# Side-chain replacements in a nanobody against a Hyphomonadaceae monooxygenase

This site on the antibiotic biosynthesis monooxygenase from Hyphomonadaceae posed a mixed chemical problem: a strand with backbone groups available for hydrogen bonding lay beside aromatic and aliphatic side chains, with acidic residues nearby. All structures and effects on binding were computed rather than measured, and reflected how a structure prediction model judged the interface.

Target sequence: MLHVYAKITPKPEHYEHAKSAVEAIVPATVKETGCARFEFFTDPNSTTLHLVETWTDQTALDAHYAQPYTKKVFAAYQDWLAKPPEVQTMTRLA

Starting nanobody: QVQLVESGGGLVQVGGSLRLSCVVSGSVGTLYRMGWYRQAPGKRREMVADISSLGSTKYAGSVKGRFTISRDNAKKTSYLQMNNVKPEDTGVYYCRLGDWFTYWGQGTQVTVSS

Here is the predicted structure of the unmutated complex.
């Protein structure tokens, strides 16, 4: 299993755009082959967005990144994020 | 800000070897693909080799068996070992990083001479 955490820091004026774009792809994403978890969170102050994901392997994640709807989010995020996205792997401890 | 810095390019004789390095600086996390692309004069930039965060590799057919991509995740570095080089390997080699966003290095020249 591949566990992924992504921290998304939108420009303040684009927070709602960045949030809505990922919200729109969640239903399709959770049905993708090899998607075991795809959960989307905000912080209490609505300033950063967070993804907690689990994929069966790298091939499943690559397929997700290749989906047209995912590519549209990445393209829009080029203009909407204040910082580069921070994406990392995690190891389950419990 | 994300930056990619290539090194190790230069002159190499036909049949020789060369090792390219690419160091990533900036805050990108730990999940990113790294790759090497090349561009000869008058040609399109083409993929040479690619490596995932977990070490899975892909190669262009023209370099298979001669080039090896590797990475050191602790140093945020990818390497391209070029063995048995041929004249057609001449070009500017660009480091590529990314899945969500694509980042490119400035390129390093490799020239294969007889």
């Amino acid at each position: 299993m591949l566990h992924v955490y992504a921290k998304i820091t939108p420009k303040p004026e684009h927070y709602e755009h960045a949030k809505s774009a990922v919200e729109a792809i969640v239903p399709a994403t959770v049905k993708e082959t090899g998607c075991a978890r795809f959960e989307f969170f905000t912080d209490p102050n609505s300033t950063t967005l967070h993804l907690v994901e689990t994929w069966t392997d790298q091939t499943a994640l690559d397929a997700h990144y290749a989906q047209p709807y995912t590519k549209k989010v990445f393209a829009a995020y080029q203009d909407w994020l204040a910082k580069p996205p921070e994406v990392q792997t995690m190891t389950r401890l419990a | 800000q994300v930056q990619l810095v290539e090194s190790g390019g230069g002159l190499v004789q036909v049949g020789g070897s060369l090792r390219l390095s690419c160091v990533v600086s900036g805050s990108v996390g730990t999940l990113y693909r790294m790759g090497w692309y090349r561009q000869a004069p008058g040609k399109r930039r083409e993929m040479v080799a690619d490596i995932s965060s977990l070490g899975s590799t892909k190669y262009a057919g023209s370099v298979k068996g001669r080039f090896t991509i590797s990475r050191d995740n602790a140093k945020k570095t990818s390497y391209l070992q070029m063995n048995n080089v041929k004249p057609e390997d001449t070009g500017v080699y660009y480091c590529r990083l990314g899945d969500w966003f694509t980042y490119w290095g400035q390129g390093t020249q490799v020239t294969v001479s007889s």

Numbering was sequential along each chain and followed no antibody scheme. Initially, the binder's CDR1 loop paired with the target strand at V87, while its CDR3 loop met the hydrophobic surface. Every replacement was in the binder, and each variant was built on and compared with the baseline, the best design up to that point.

## R33E and S52P

Computed binding went down sharply with R33E and S52P. In CDR1, R33 had formed a salt bridge with target D62, while S52 in CDR2 had grazed target Q58. The variant could not be placed reliably. Glutamate probably repelled D62, although proline may also have distorted CDR2.

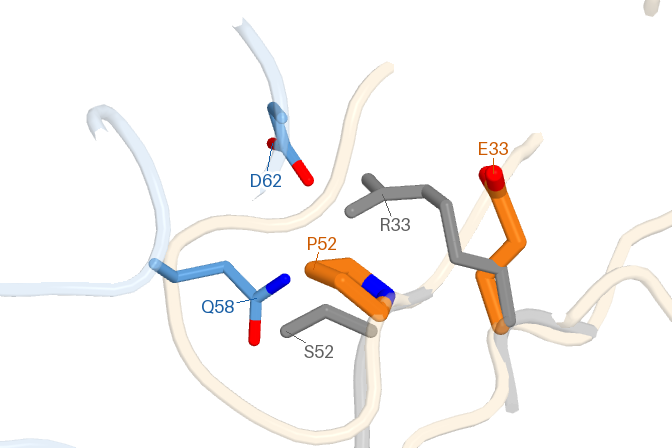
R33E and S52P laid onto the baseline pose near target Q58 and D62, with old side chains gray, new ones orange and target residues blue. Here and below, any dashes link polar atoms that lie close in one sampled model; the discussion ignores those that don't recur across predictions.

## T30V and S52D

T30V with S52D was predicted to destabilize the complex greatly. T30 in CDR1 had hydrogen-bonded to the target backbone at V87 and T89 and rested against Q88. No dependable structure emerged, so either the lost hydroxyl or the added charge could have been responsible.

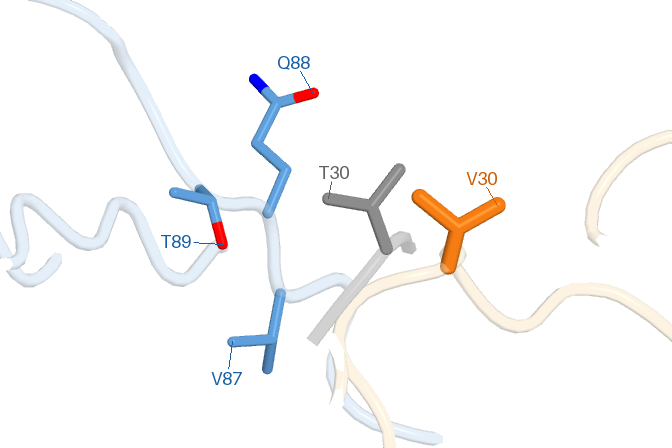
T30V beside target V87, Q88 and T89.

## L31D and R33W

Predicted affinity fell steeply with L31D and R33W. L31 in CDR1 had lain against target residues including V4, L61 and V87. The new arrangement was uncertain, but these nonpolar neighbors were unlikely to suit a carboxylate, and tryptophan could not keep the salt bridge to target D62.

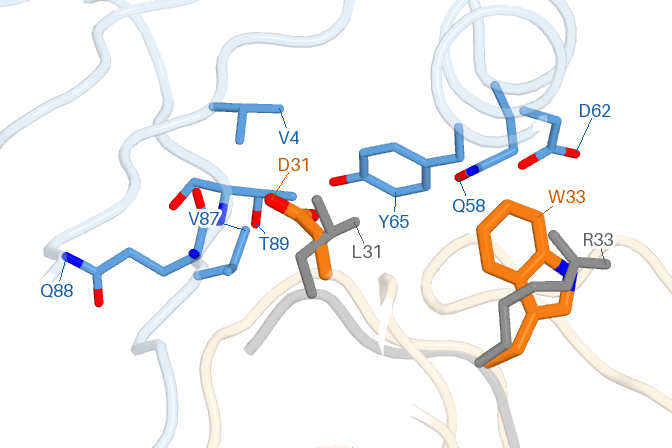
L31D and R33W laid onto the baseline pose near target V4, D62 and V87.

## G29A and Y103F

Together, G29A and Y103F were predicted to diminish binding severely. G29 in CDR1 had only brushed target E86, V87 and Q88, as Y103 in CDR3 had target P84 and P85. These slight contacts did not explain the result, and the variant gave no trustworthy structure.

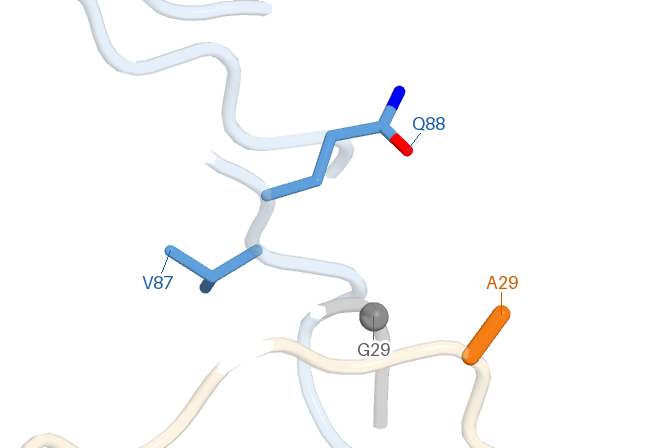
G29A beside target V87 and Q88.

## G29R and F101Y

With G29R and F101Y, computed binding dropped far below the baseline. F101 in CDR3 had nestled against target Y77, Q78, L81 and P85. Placement became unreliable, perhaps because a hydroxyl suited this largely nonpolar patch poorly, or because CDR1 needed glycine's flexibility.

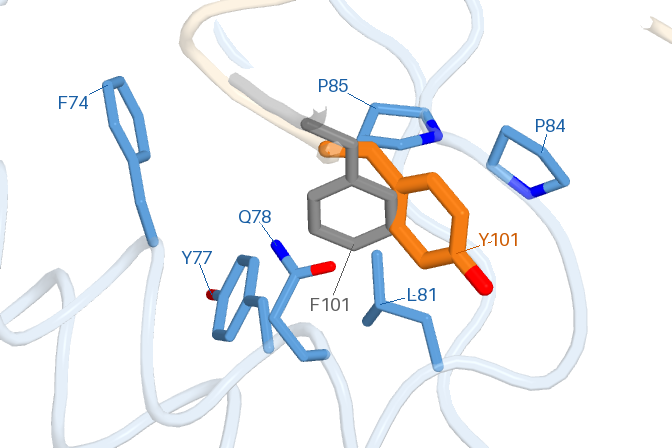
F101Y among target Y77, Q78, L81 and P85.

## L31H and W100M

L31H and W100M brought a large fall in predicted affinity. W100 in CDR3 had filled a pocket of target A6, I8, L51, Y65, F74, Y77, P85 and V87, hydrogen-bonding to Y65. No clear binding mode remained. Methionine lacked both the broad ring and its hydrogen-bond donor, though histidine may have contributed too.

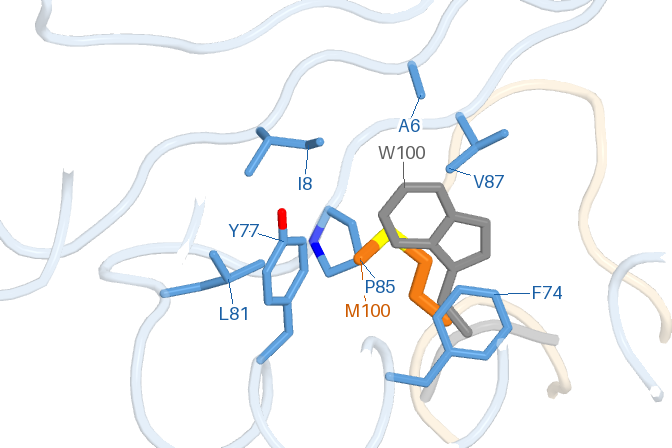
W100M laid onto the baseline pose near target A6, I8, F74 and Y77.

## V28R and L31Y

Computed binding went down with V28R and L31Y. In CDR1, R28 exchanged valine's backbone pairing with target V87 for a hydrogen bond to the target P85 backbone. Y31 stayed paired with V87 and reached target Y65 and D62, but left V4. These new contacts, and one between binder L54 and target Q58, apparently did not offset the losses.

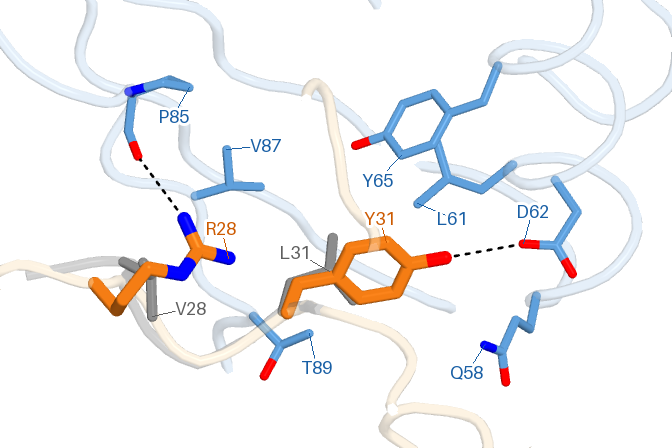
V28R and L31Y near target D62, Y65, P85 and V87.

## S27E and V28D

S27E and V28D were predicted to destabilize the complex strongly. S27 in CDR1 had hydrogen-bonded to target E86, and V28 had paired with the strand. The variant's position was unresolved, but repulsion between the new carboxylates and E86 was a plausible cause.

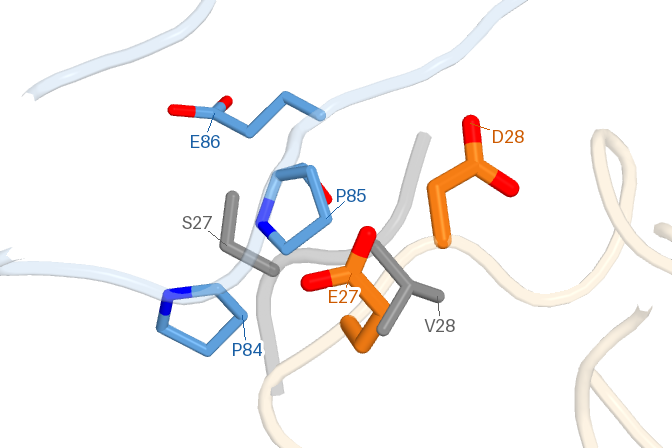
S27E and V28D laid onto the baseline pose near target P84, P85 and E86.

## L31S and R33K

Predicted affinity rose with L31S and R33K, and both were carried into a new baseline. S31 gave up leucine's contacts with target V4, L61 and T89 but kept its backbone pairing with V87, while K33 preserved the salt bridge to target D62.

Nearby, binder T30 gained a backbone hydrogen bond to target Q88, losing its packing there and its bond to T89. In CDR2, S53 now hydrogen-bonded to target T89, and L54 met target L2. The smaller side chains may have let CDR2 settle closer, although neither replacement was tested alone.

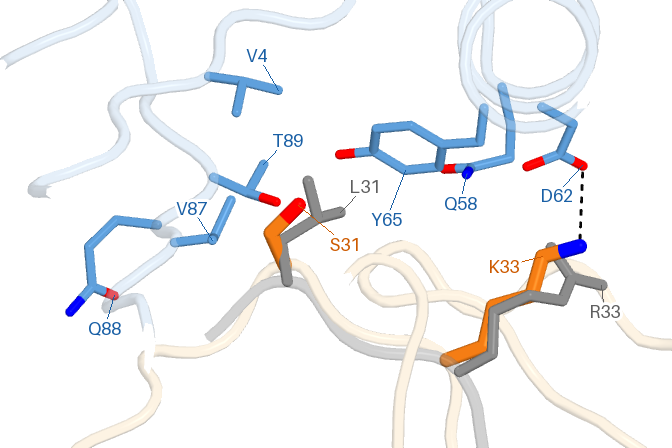
L31S and R33K near target V4, D62, V87 and Q88.

## S27L and V28I

S27L and V28I sent computed binding sharply down. The baseline had hydrogen bonds from S27 to target E86 and from the V28 backbone to target V87, whereas the variant had no credible placement. Leucine's lack of a hydroxyl, or extra bulk beside the strand, may have been responsible.

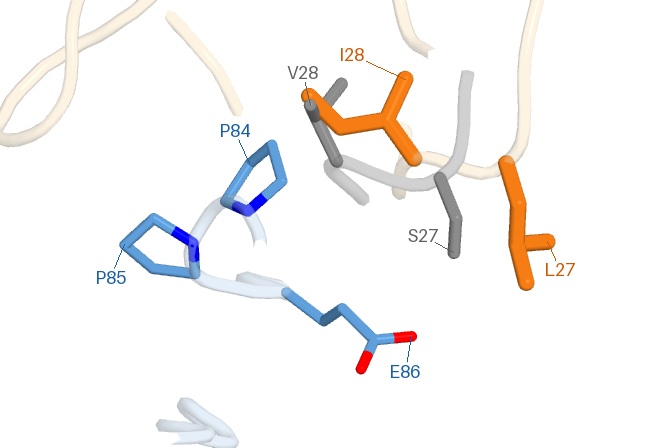
S27L and V28I near target P84, P85 and E86.

## S27Y and F101I

S27Y with F101I was predicted to diminish binding greatly. Y27 left target E86 for P84 and the P85 backbone, and I101 lost phenylalanine's contact with target Y77. Despite some gains elsewhere, binder V28, K33 and S53 lost their bonds to target V87, D62 and T89, respectively, suggesting a shift across the interface.

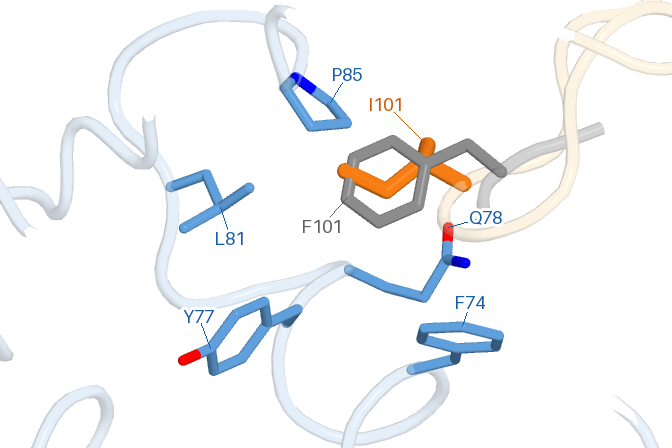
F101I among target Y77, Q78, L81 and P85.

## V28F and F101Q

A steep decline in predicted affinity accompanied V28F and F101Q. The complex could not be modelled with confidence. Polar glutamine was probably a poor substitute for a ring against target Y77 and L81, and F28 may have disturbed pairing with target V87.

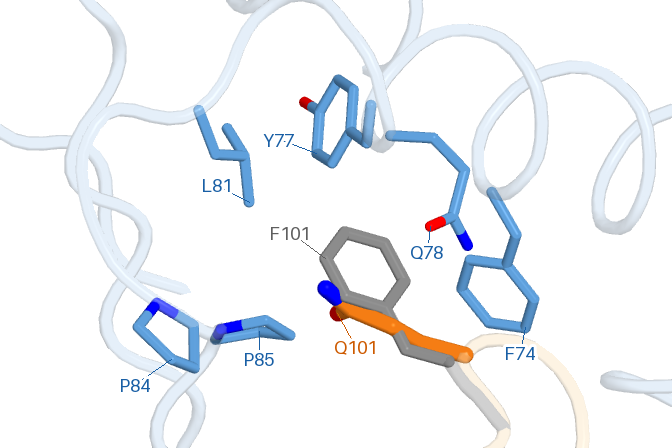
F101Q laid onto the baseline pose near target Y77, L81 and P85.

## S27A and F101M

Computed binding went down heavily with S27A and F101M, and the geometry became uncertain. Alanine removed the hydroxyl beside target E86, while methionine, though nonpolar, offered target Y77 no flat aromatic face. Either loss could have mattered.

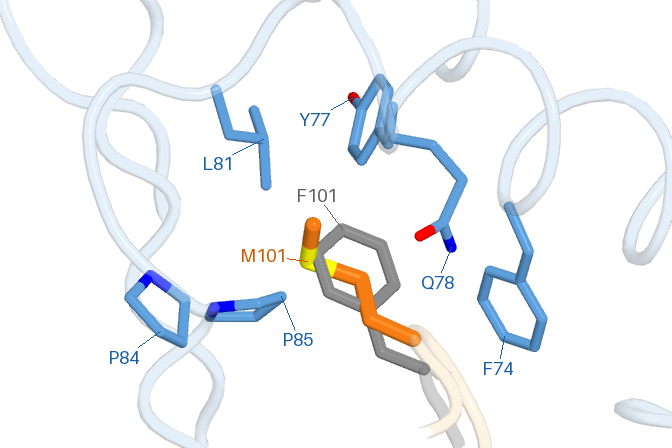
F101M among target F74, Y77, L81 and P85.

## S53P and F101L

The complex was predicted to be much less stable with S53P and F101L. S53 had hydrogen-bonded to target T89, and F101 had lain against target Y77. The new contacts could not be established, but proline probably forfeited that bond, and leucine may have fitted less well than the ring.

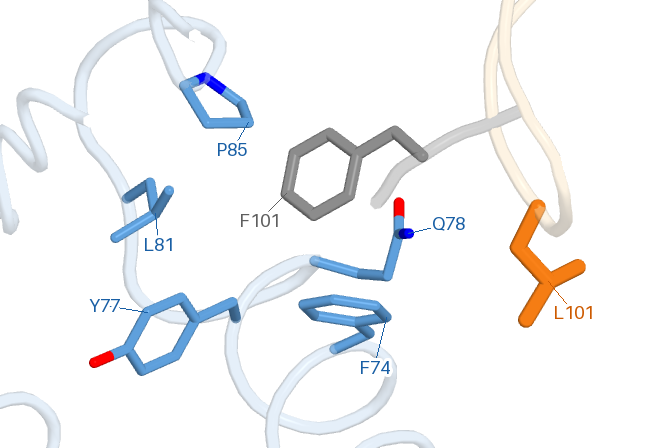
F101L laid onto the baseline pose near target Y77, L81 and P85.

## D99V and W100M

Predicted affinity fell sharply with D99V and W100M. D99 in CDR3 had leaned on target Y65, beside the pocket holding binder W100. As in the earlier W100M variant, no reliable complex emerged, which suggested a need for tryptophan without isolating its effect.

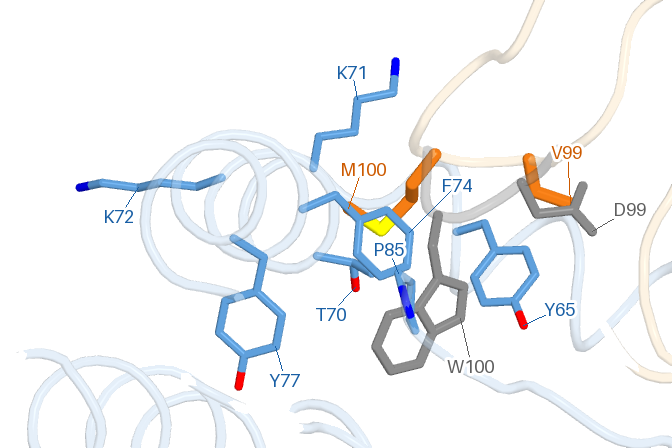
D99V and W100M laid onto the baseline pose near target Y65, F74 and Y77.

## V28F and W100Y

V28F and W100Y were predicted to weaken binding severely, and left the binder's orientation in doubt. Although aromatic, tyrosine may not have matched tryptophan's fit against target A6, I8 and L51. Disruption of the strand pairing by F28 was also possible.

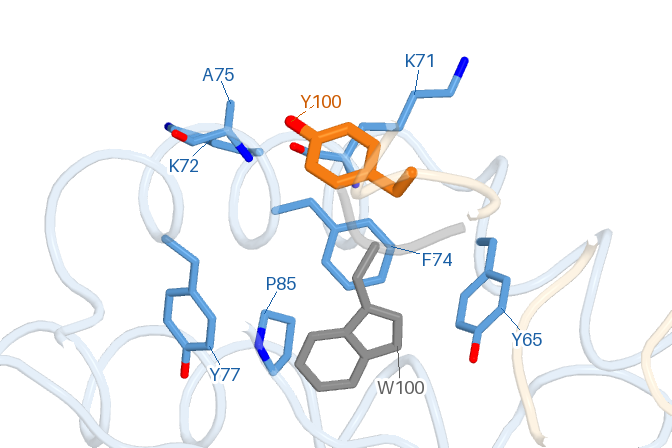
W100Y laid onto the baseline pose near target Y65, F74 and Y77.

## T30S and D99G

T30S and D99G were predicted to boost binding, and both entered the baseline. S30 kept threonine's hydrogen bonds to target V87 and Q88 and regained the bond to the T89 backbone. G99 gave up aspartate's contact with target Y65 and only skimmed F74. Serine may have fitted the strand better, or glycine may have eased CDR3 and removed an unhelpful charge.

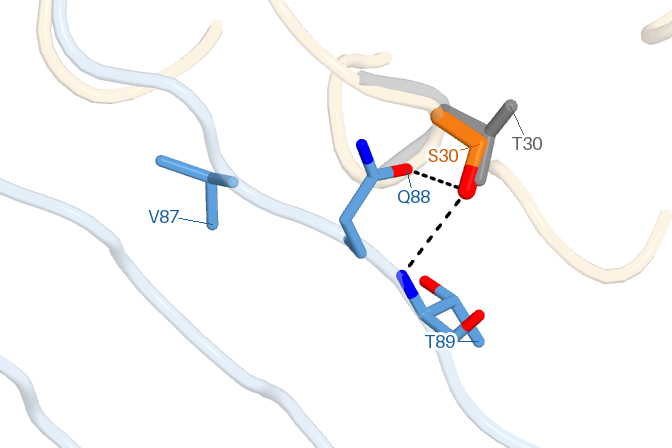
T30S beside target V87, Q88 and T89.

## S30Q and Y103F

Computed binding went down with S30Q and Y103F. Q30 retained the bonds to the target backbone at V87 and T89, but merely rested against Q88, to which serine had hydrogen-bonded. New packing of binder F103 and F101 against target P84 apparently did not compensate.

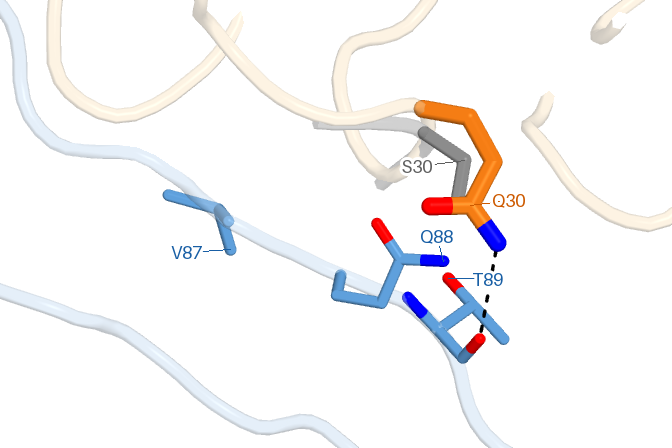
S30Q beside target V87, Q88 and T89.

## The design carrying T30S, L31S, R33K and D99G

The best design overall combined T30S, L31S, R33K and D99G. Its predicted binding was far better than that of the starting nanobody, and its interface was modelled with confidence.

Final nanobody: QVQLVESGGGLVQVGGSLRLSCVVSGSVGSSYKMGWYRQAPGKRREMVADISSLGSTKYAGSVKGRFTISRDNAKKTSYLQMNNVKPEDTGVYYCRLGGWFTYWGQGTQVTVSS

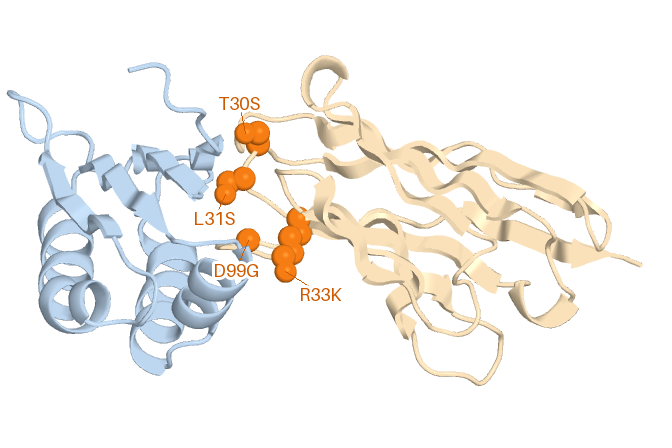
The whole final complex, with the target pale blue, the binder pale orange and side chains that differ from the start as orange spheres.

For this target, the predictions favored a binder whose backbone paired with target V87 through positions 28, 30 and 31, with small polar serines at 30 and 31. Aromatic W100 and F101 carried the hydrophobic contact, next to a glycine at 99. Around this core, the favored design placed a positive side chain at 33 opposite target D62, serines at 27 and 53 beside target E86 and T89, and leucine at 54 against target L2.

The predictions disfavored variants that replaced binder W100 or F101, even with other hydrophobic or aromatic residues, removed the positive charge at 33, or added bulk or charge at 27 to 29. Because replacements always came in pairs, these preferences for individual positions remained inferences.